Engineer: The target is small ribosomal subunit protein bS6 from Actinomycetota, possibly just one domain of it: MRKYETMLIARADLEETQLKALFDDVSALIVREEGFVKSVDVWGLRRLEYPIEHQESGHYAVINFESGVGVVKEMERVMNIRDDVLRIKTFVRDRG

The starting binder is a nanobody, numbered sequentially along the chain rather than by an antibody scheme: EVQLVESGGGLVQAGGSLRLSCVASGITFGNGQKAWYRQPPGNERDWVATIYETITRYADSVKGRFTVSRDNAKNTLYLQMNSLEPEDTATYYCWDVRNNIWGQGTLVTVSS

Co-folded model of the target and the binder:
Amino acid sequence: MRKYETMLIARADLEETQLKALFDDVSALIVREEGFVKSVDVWGLRRLEYPIEHQESGHYAVINFESGVGVVKEMERVMNIRDDVLRIKTFVRDRG
Amino acid sequence: EVQLVESGGGLVQAGGSLRLSCVASGITFGNGQKAWYRQPPGNERDWVATIYETITRYADSVKGRFTVSRDNAKNTLYLQMNSLEPEDTATYYCWDVRNNIWGQGTLVTVSS
Repeated sequence: MRKYETMLIARADLEETQLKALFDDVSALIVREEGFVKSVDVWGLRRLEYPIEHQESGHYAVINFESGVGVVKEMERVMNIRDDVLRIKTFVRDRG
Repeated sequence: EVQLVESGGGLVQAGGSLRLSCVASGITFGNGQKAWYRQPPGNERDWVATIYETITRYADSVKGRFTVSRDNAKNTLYLQMNSLEPEDTATYYCWDVRNNIWGQGTLVTVSS
């Protein structure tokens, strides 16, 4: 198990219910891939440094979790194809 | 007001069993992700178990002894703890991951 931190940016036009469902889907994928979520830090709506898909703002969240390395790749693959995700990036926080 | 309230903690002898409950008010739990964490005295909060829909996951230290479950009709999350060991002594917390809400905790003390 390794420690990871994922930054997620979702489309600005999502409603609160849709945003919660998206975060739940990310967390569920982690669980299905034999990981577990440690925390979800919701930063809220923030301006993007550069427009993404013609969006100038997005909902930011940071998810801290532990998993095997394979789940990170699968999570990013699945999440990058979603219409409601503008950006996802995962950092290793466990230097071993 | 949205609250999670844990109960069922107490003093139990090693080898014994306890069932913890976490009742939600102000929200409906539903099938979103829920978790149990524990904080041993003087230590950081550690992951215990997670449930999402029908999928469950457990920390290695509790596999085979603990079972997480949910009763949507009662808006309640459960943790069945069997074959308890002194190392299981901790304050146990319920976490509604979707809404990012924690309960206040219930103390479990396992004596040898």

How does it sit?

Analyst: The structures and binding changes here are all computed, with none confirmed by measurement. The nanobody lies across a target helix and the neighbouring strand. From its framework, Y37 hydrogen-bonds to the backbone of target V37, and W47 rests on target F36.

In CDR2, Y52 touches target A28, E53 forms a salt bridge with target R32, and I55 leans on that same arginine. Binder R57 hydrogen-bonds to the backbone of target V31 and lies against target E34. In CDR3, W95 covers target V37, K38 and S39, while R98 meets target K20 and D24. Binder N99 hydrogen-bonds to target K20, and N100 to the backbone of target V40.

Engineer: Is the predicted effect of V97Q on affinity positive, negative, or null?

Analyst: Negative. The CDR3 valine only grazes target S27 and V40. Glutamine is longer and polar, and may be hard to accommodate in this design, but the mutant has no reliable pose to show why.

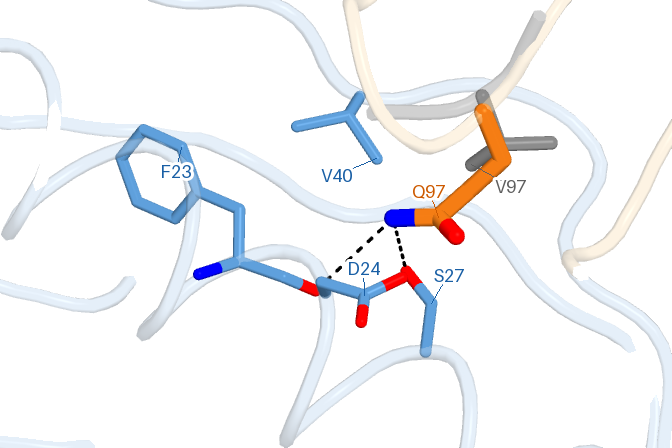
V97Q near target F23, D24, S27 and V40, with the old side chain gray, the new one orange and target residues blue. Dashes in these pictures mark polar contacts in a single prediction; the text goes by what most predictions agree on, which may be fewer bonds.

Engineer: Does R57V give better predicted affinity than the starting design has?

Analyst: No, poorer. Arginine reaches the backbone of target V31 and lies along the acidic E34. Valine has no such reach, charge or side-chain hydrogen-bond donor, which may be why no convincing complex emerges.

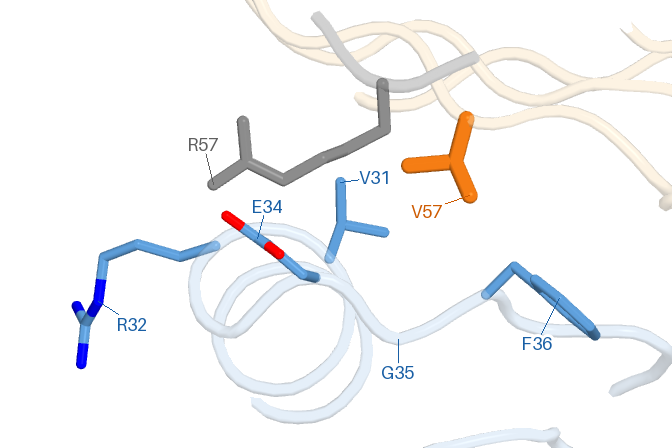
R57V with target V31, R32, E34, G35 and F36.

Engineer: Is Y52F likely to make the binder stickier?

Analyst: No, it is predicted to be less sticky. The tyrosine rests on target A28, and phenylalanine removes only its hydroxyl. That group has no evident hydrogen-bond partner on the target and the mutant's placement is uncertain, so the contacts leave this unexplained.

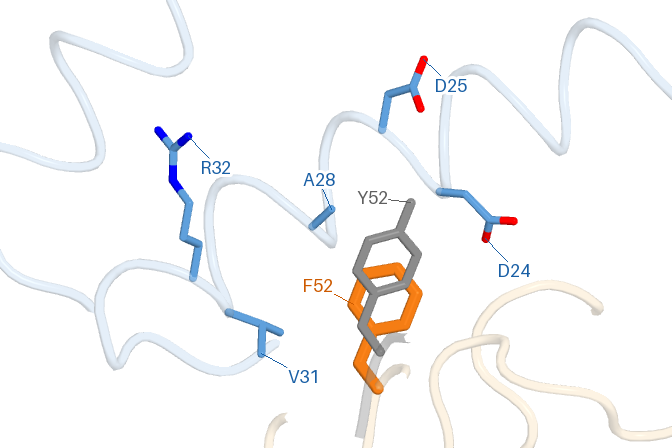
Y52F with target D24, D25, A28, V31 and R32.

Engineer: Which way does R57Y move the computed affinity?

Analyst: Down, and no dependable pose is found. Tyrosine can donate a hydrogen bond, but its rigid, neutral ring probably cannot follow arginine's path past target E34 to the V31 backbone.

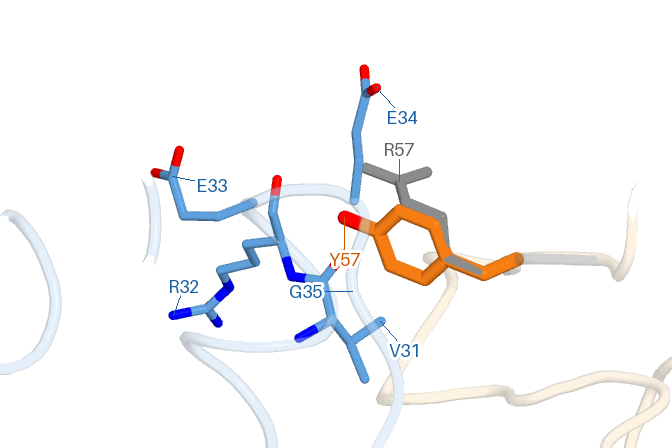
R57Y laid onto the earlier design's pose, with target V31, R32, E34 and G35.

Engineer: Does R98K improve on the starting design's predicted affinity?

Analyst: No, it is about equal. Lysine gives up arginine's contact with target K20 but stays against D24. Keeping a positive charge near that aspartate may be what matters. The starting design remains the best design so far.

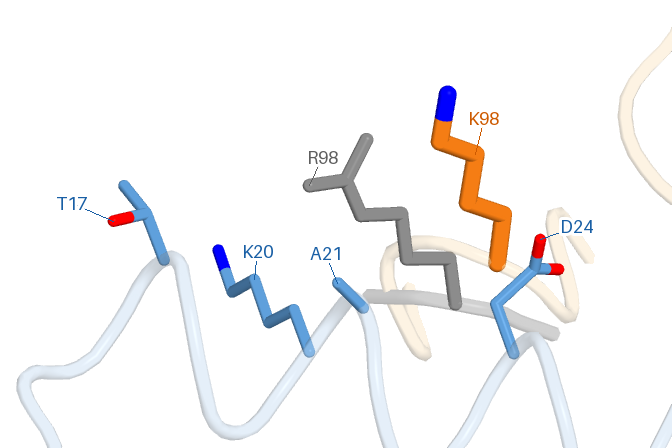
R98K with target T17, K20, A21 and D24.

Engineer: Should we expect Q33Y to make the binder stickier?

Analyst: Yes, much stickier by prediction. This CDR1 glutamine only skims target D24, S27, A28, V31 and V37. Tyrosine settles against target S27, V31 and V37 and hydrogen-bonds to the V37 backbone. Binder V97 now meets target V37 too. The ring appears to fill a largely nonpolar space between helix and strand, while its hydroxyl suits the polar backbone. Q33Y is carried forward.

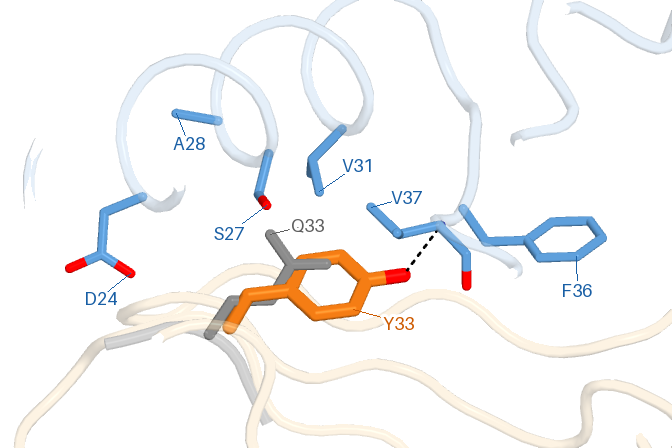
Q33Y with target D24, S27, A28, V31, F36 and V37.

Engineer: On that background, is the modelled effect of Y52I positive, negative, or null?

Analyst: Positive. Where tyrosine rests on target A28 alone, isoleucine nestles against S27, A28 and V31, although binder V97 loses its contact with target V37. Since phenylalanine fared poorly earlier, the gain probably reflects a compact, branched shape fitting the helix surface more than greasiness alone. Q33Y/Y52I is now the best design so far.

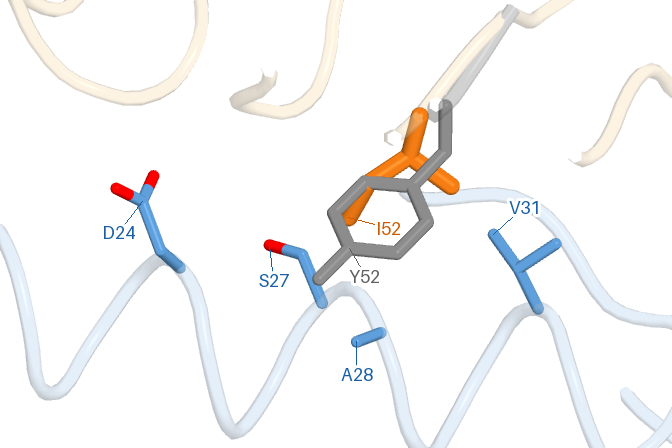
Y52I with target D24, S27, A28 and V31.

Engineer: Does T50V give better predicted affinity than that design has?

Analyst: No, far poorer. This CDR2 threonine sits just at the edge of contact with target V31 and F36, and the similarly sized valine presses on V31. That added contact doesn't explain the drop. Threonine's hydroxyl might help hold the binder's own shape, but that is a guess.

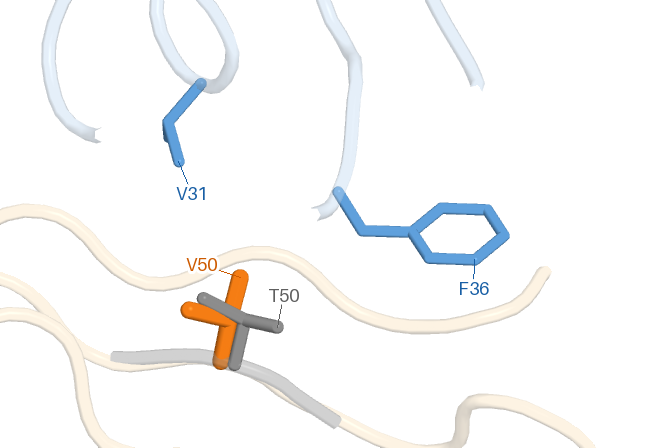
T50V with target V31 and F36.

Engineer: Is R98D likely to make it stickier?

Analyst: No, it is predicted to be far less sticky, with no trustworthy pose. In the best design so far, R98 lies against target K20 and D24 and forms a salt bridge with D24. Aspartate cannot make that bridge and would presumably repel D24.

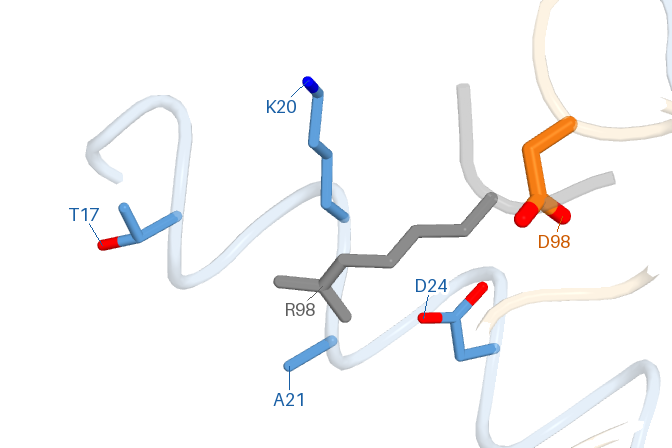
R98D with target T17, K20, A21 and D24.

Engineer: What is the computed effect of R57F on affinity?

Analyst: Strongly negative, and the complex is no longer well defined. In this background the arginine only brushes target V31, E34 and G35, so direct contacts hardly account for so large a loss. Valine, tyrosine and phenylalanine all remove a positive charge near the acidic E34, which may be the common cause.

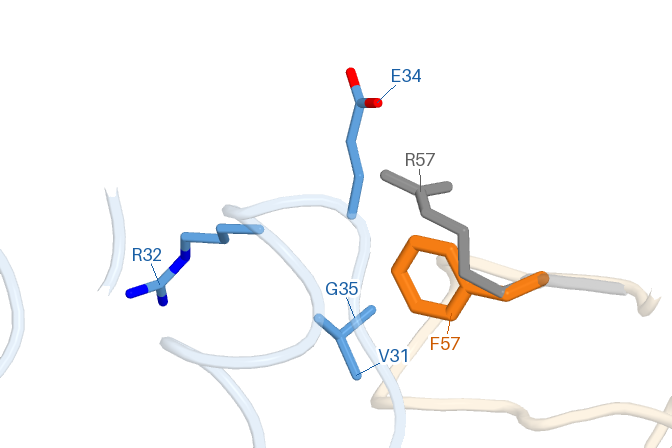
R57F laid onto the earlier design's pose, with target V31, R32, E34 and G35.

Engineer: Does R98Y beat the best design so far in predicted affinity?

Analyst: No, it falls far short and has no reliable pose. Tyrosine offers bulk beside target K20 but cannot form arginine's salt bridge with D24. With lysine tolerated earlier and aspartate not, the position seems to need a positive charge.

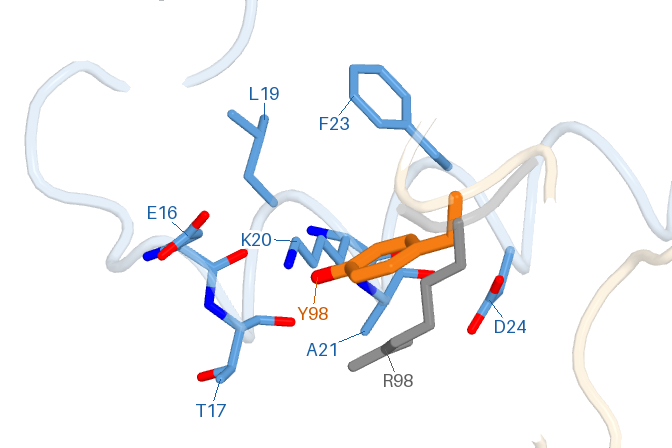
R98Y laid onto the earlier design's pose, with target K20, A21, F23 and D24.

Engineer: Is G32L expected to make the binder stickier?

Analyst: No, far less sticky in the prediction. This CDR1 glycine lies just within reach of target D24, next to binder Y33. Leucine could crowd the aspartate or bend a loop that relies on glycine's flexibility. The mutant's placement is too uncertain to tell which.

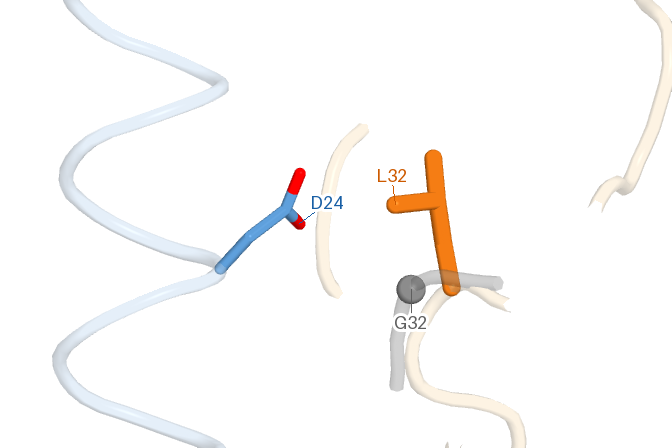
G32L with target D24.

Engineer: Is the predicted effect of T50N positive, negative, or null?

Analyst: Negative. In place of threonine's faint contacts with target V31 and F36, asparagine hydrogen-bonds to the backbone of target G35, and binder V97 regains target V37. Those gains don't explain the result. A new hydrogen bond need not repay the cost of stripping water from a polar group.

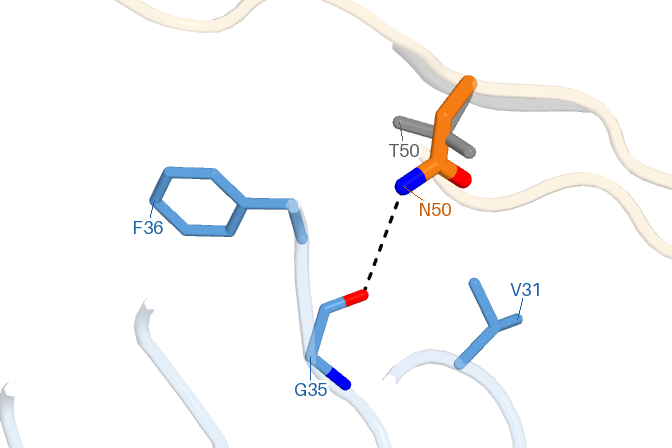
T50N with target V31, G35 and F36.

Engineer: Does I55F give better modelled affinity than the best design so far?

Analyst: No, poorer. Isoleucine now sits against target V31, whereas the larger phenylalanine hardly reaches it. Binder N100 also loses its hydrogen bond to the backbone of target V40. The flat ring may fit the helix less well and shift the binder.

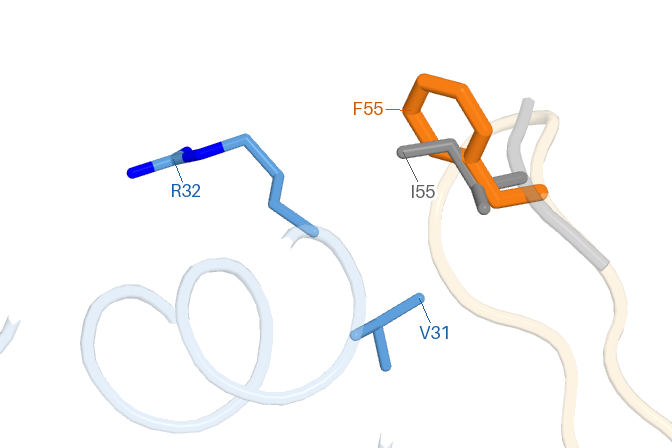
I55F with target V31 and R32.

Engineer: Is N100Y likely to make it stickier?

Analyst: No, it is predicted to be less sticky. Tyrosine trades asparagine's hydrogen bond to the target V40 backbone for nonpolar contact with target F23, V40 and V42. Meanwhile binder W95 comes away from target K38, and binder N99 loses its hydrogen bond to target K20. The ring seems to gain its contacts at the expense of its CDR3 neighbours.

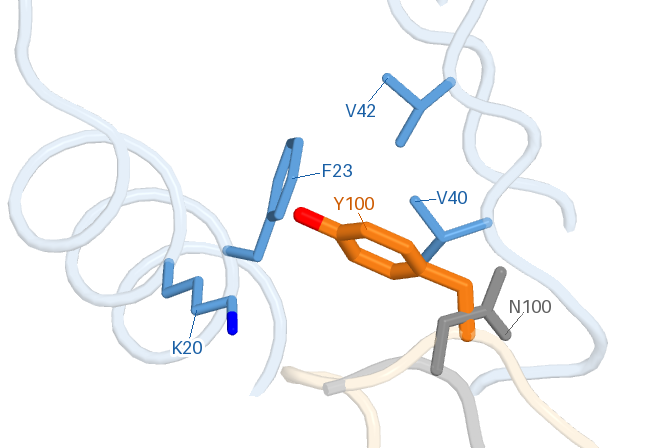
N100Y with target K20, F23, V40 and V42.

Engineer: With Q33Y/Y52I in place, which way does V97Q move the computed affinity?

Analyst: Up. Valine only grazes target S27 and V40, while glutamine reaches far enough to hydrogen-bond to S27 and lie against V40. That apparently outweighs binder R98 losing some close contact with target D24 and binder N100 losing its bond to the target V40 backbone.

The same mutation lowered predicted affinity in the starting design. Perhaps Y33 and I52, which both touch target S27, now position the binder so that glutamine can find its partner. V97Q is carried forward.

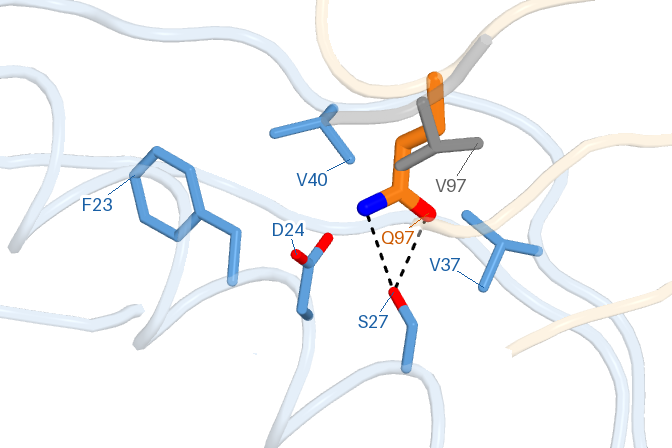
V97Q with target F23, D24, S27, V37 and V40.

Engineer: Does T50L give better predicted affinity than Q33Y/Y52I/V97Q has?

Analyst: No, poorer. Leucine makes firm contact with target V31 and F36, which threonine only skims, and binder N100 recovers its bond to the target V40 backbone. However, binder I55 loses target V31. The contacts offer no shared explanation for valine, asparagine and leucine all doing worse, which suggests threonine has a role they don't reveal.

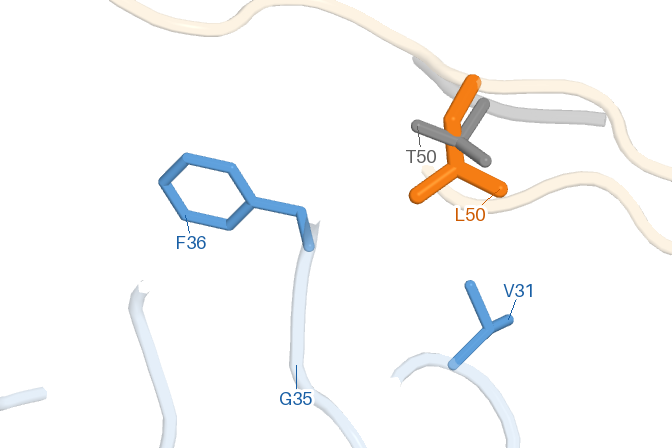
T50L with target V31, G35 and F36.

Engineer: Should Y33E make the binder stickier?

Analyst: No, it is predicted to be far less sticky, with no convincing pose. In the best design so far, tyrosine fits against target S27, V31, F36 and V37 and hydrogen-bonds to the V37 backbone. Glutamate removes the ring and would put a charge in mostly nonpolar surroundings, both probably costly.

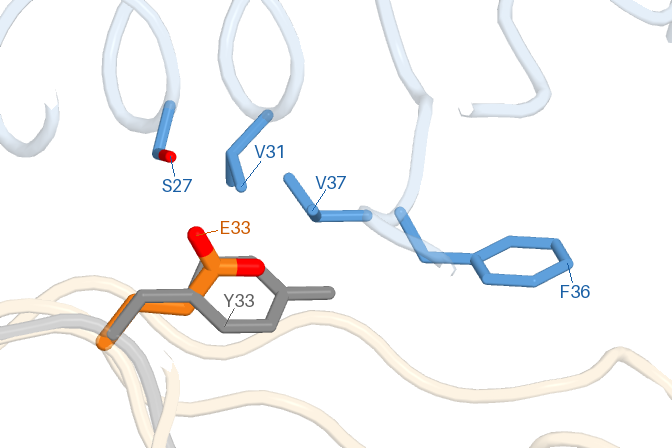
Y33E laid onto the earlier design's pose, with target S27, V31, F36 and V37.

Engineer: Is the modelled effect of Y33G positive, negative, or null?

Analyst: Strongly negative. Glycine gives up all the tyrosine's contacts and merely brushes target D24. Binder I55 picks up target A28 and R32, evidently too little to compensate. As glycine adds no charge, losing the tyrosine seems damaging in itself.

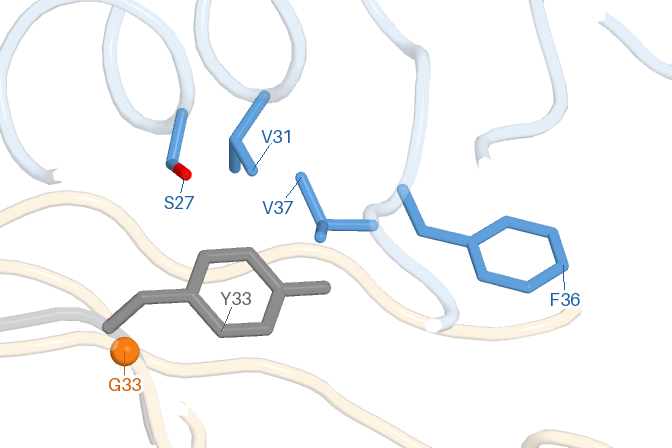
Y33G with target S27, V31, F36 and V37.

Engineer: Which design comes out best overall?

Analyst: Q33Y/Y52I/V97Q. It is predicted to bind far better than the start, though confidence in its modelled interface is only moderate. Its sequence is: EVQLVESGGGLVQAGGSLRLSCVASGITFGNGYKAWYRQPPGNERDWVATIIETITRYADSVKGRFTVSRDNAKNTLYLQMNSLEPEDTATYYCWDQRNNIWGQGTLVTVSS

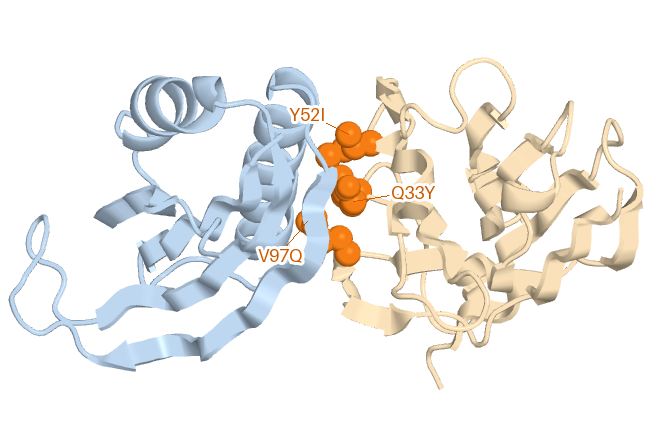
The whole final complex, with the target pale blue, the binder pale orange and the side chains changed by Q33Y/Y52I/V97Q as orange spheres.

Engineer: What does this target want from a binder?

Analyst: The predictions favor filling the space between its helix and strand, around target S27, V31, F36 and V37, with a tyrosine at binder position 33 that also bonds to the strand's backbone. Branched isoleucines at 52 and 55 suit the helix face. Binder Y37, W47 and W95 hold the strand, and with Y33 and I52 present, glutamine at 97 links target S27 and V40.

At the edges they favor positive charge: arginine or lysine at 98 for target D24, and arginine at 57, which in the final design hydrogen-bonds to the backbone of target E34 and G35.

They also favor keeping binder G32, T50 and N100, and avoiding acids at 33 and 98, phenylalanine at 52 and 55, and rings at 57, 98 and 100. Extra contact alone does not ensure better predicted affinity, and a mutation's value can change with its neighbours.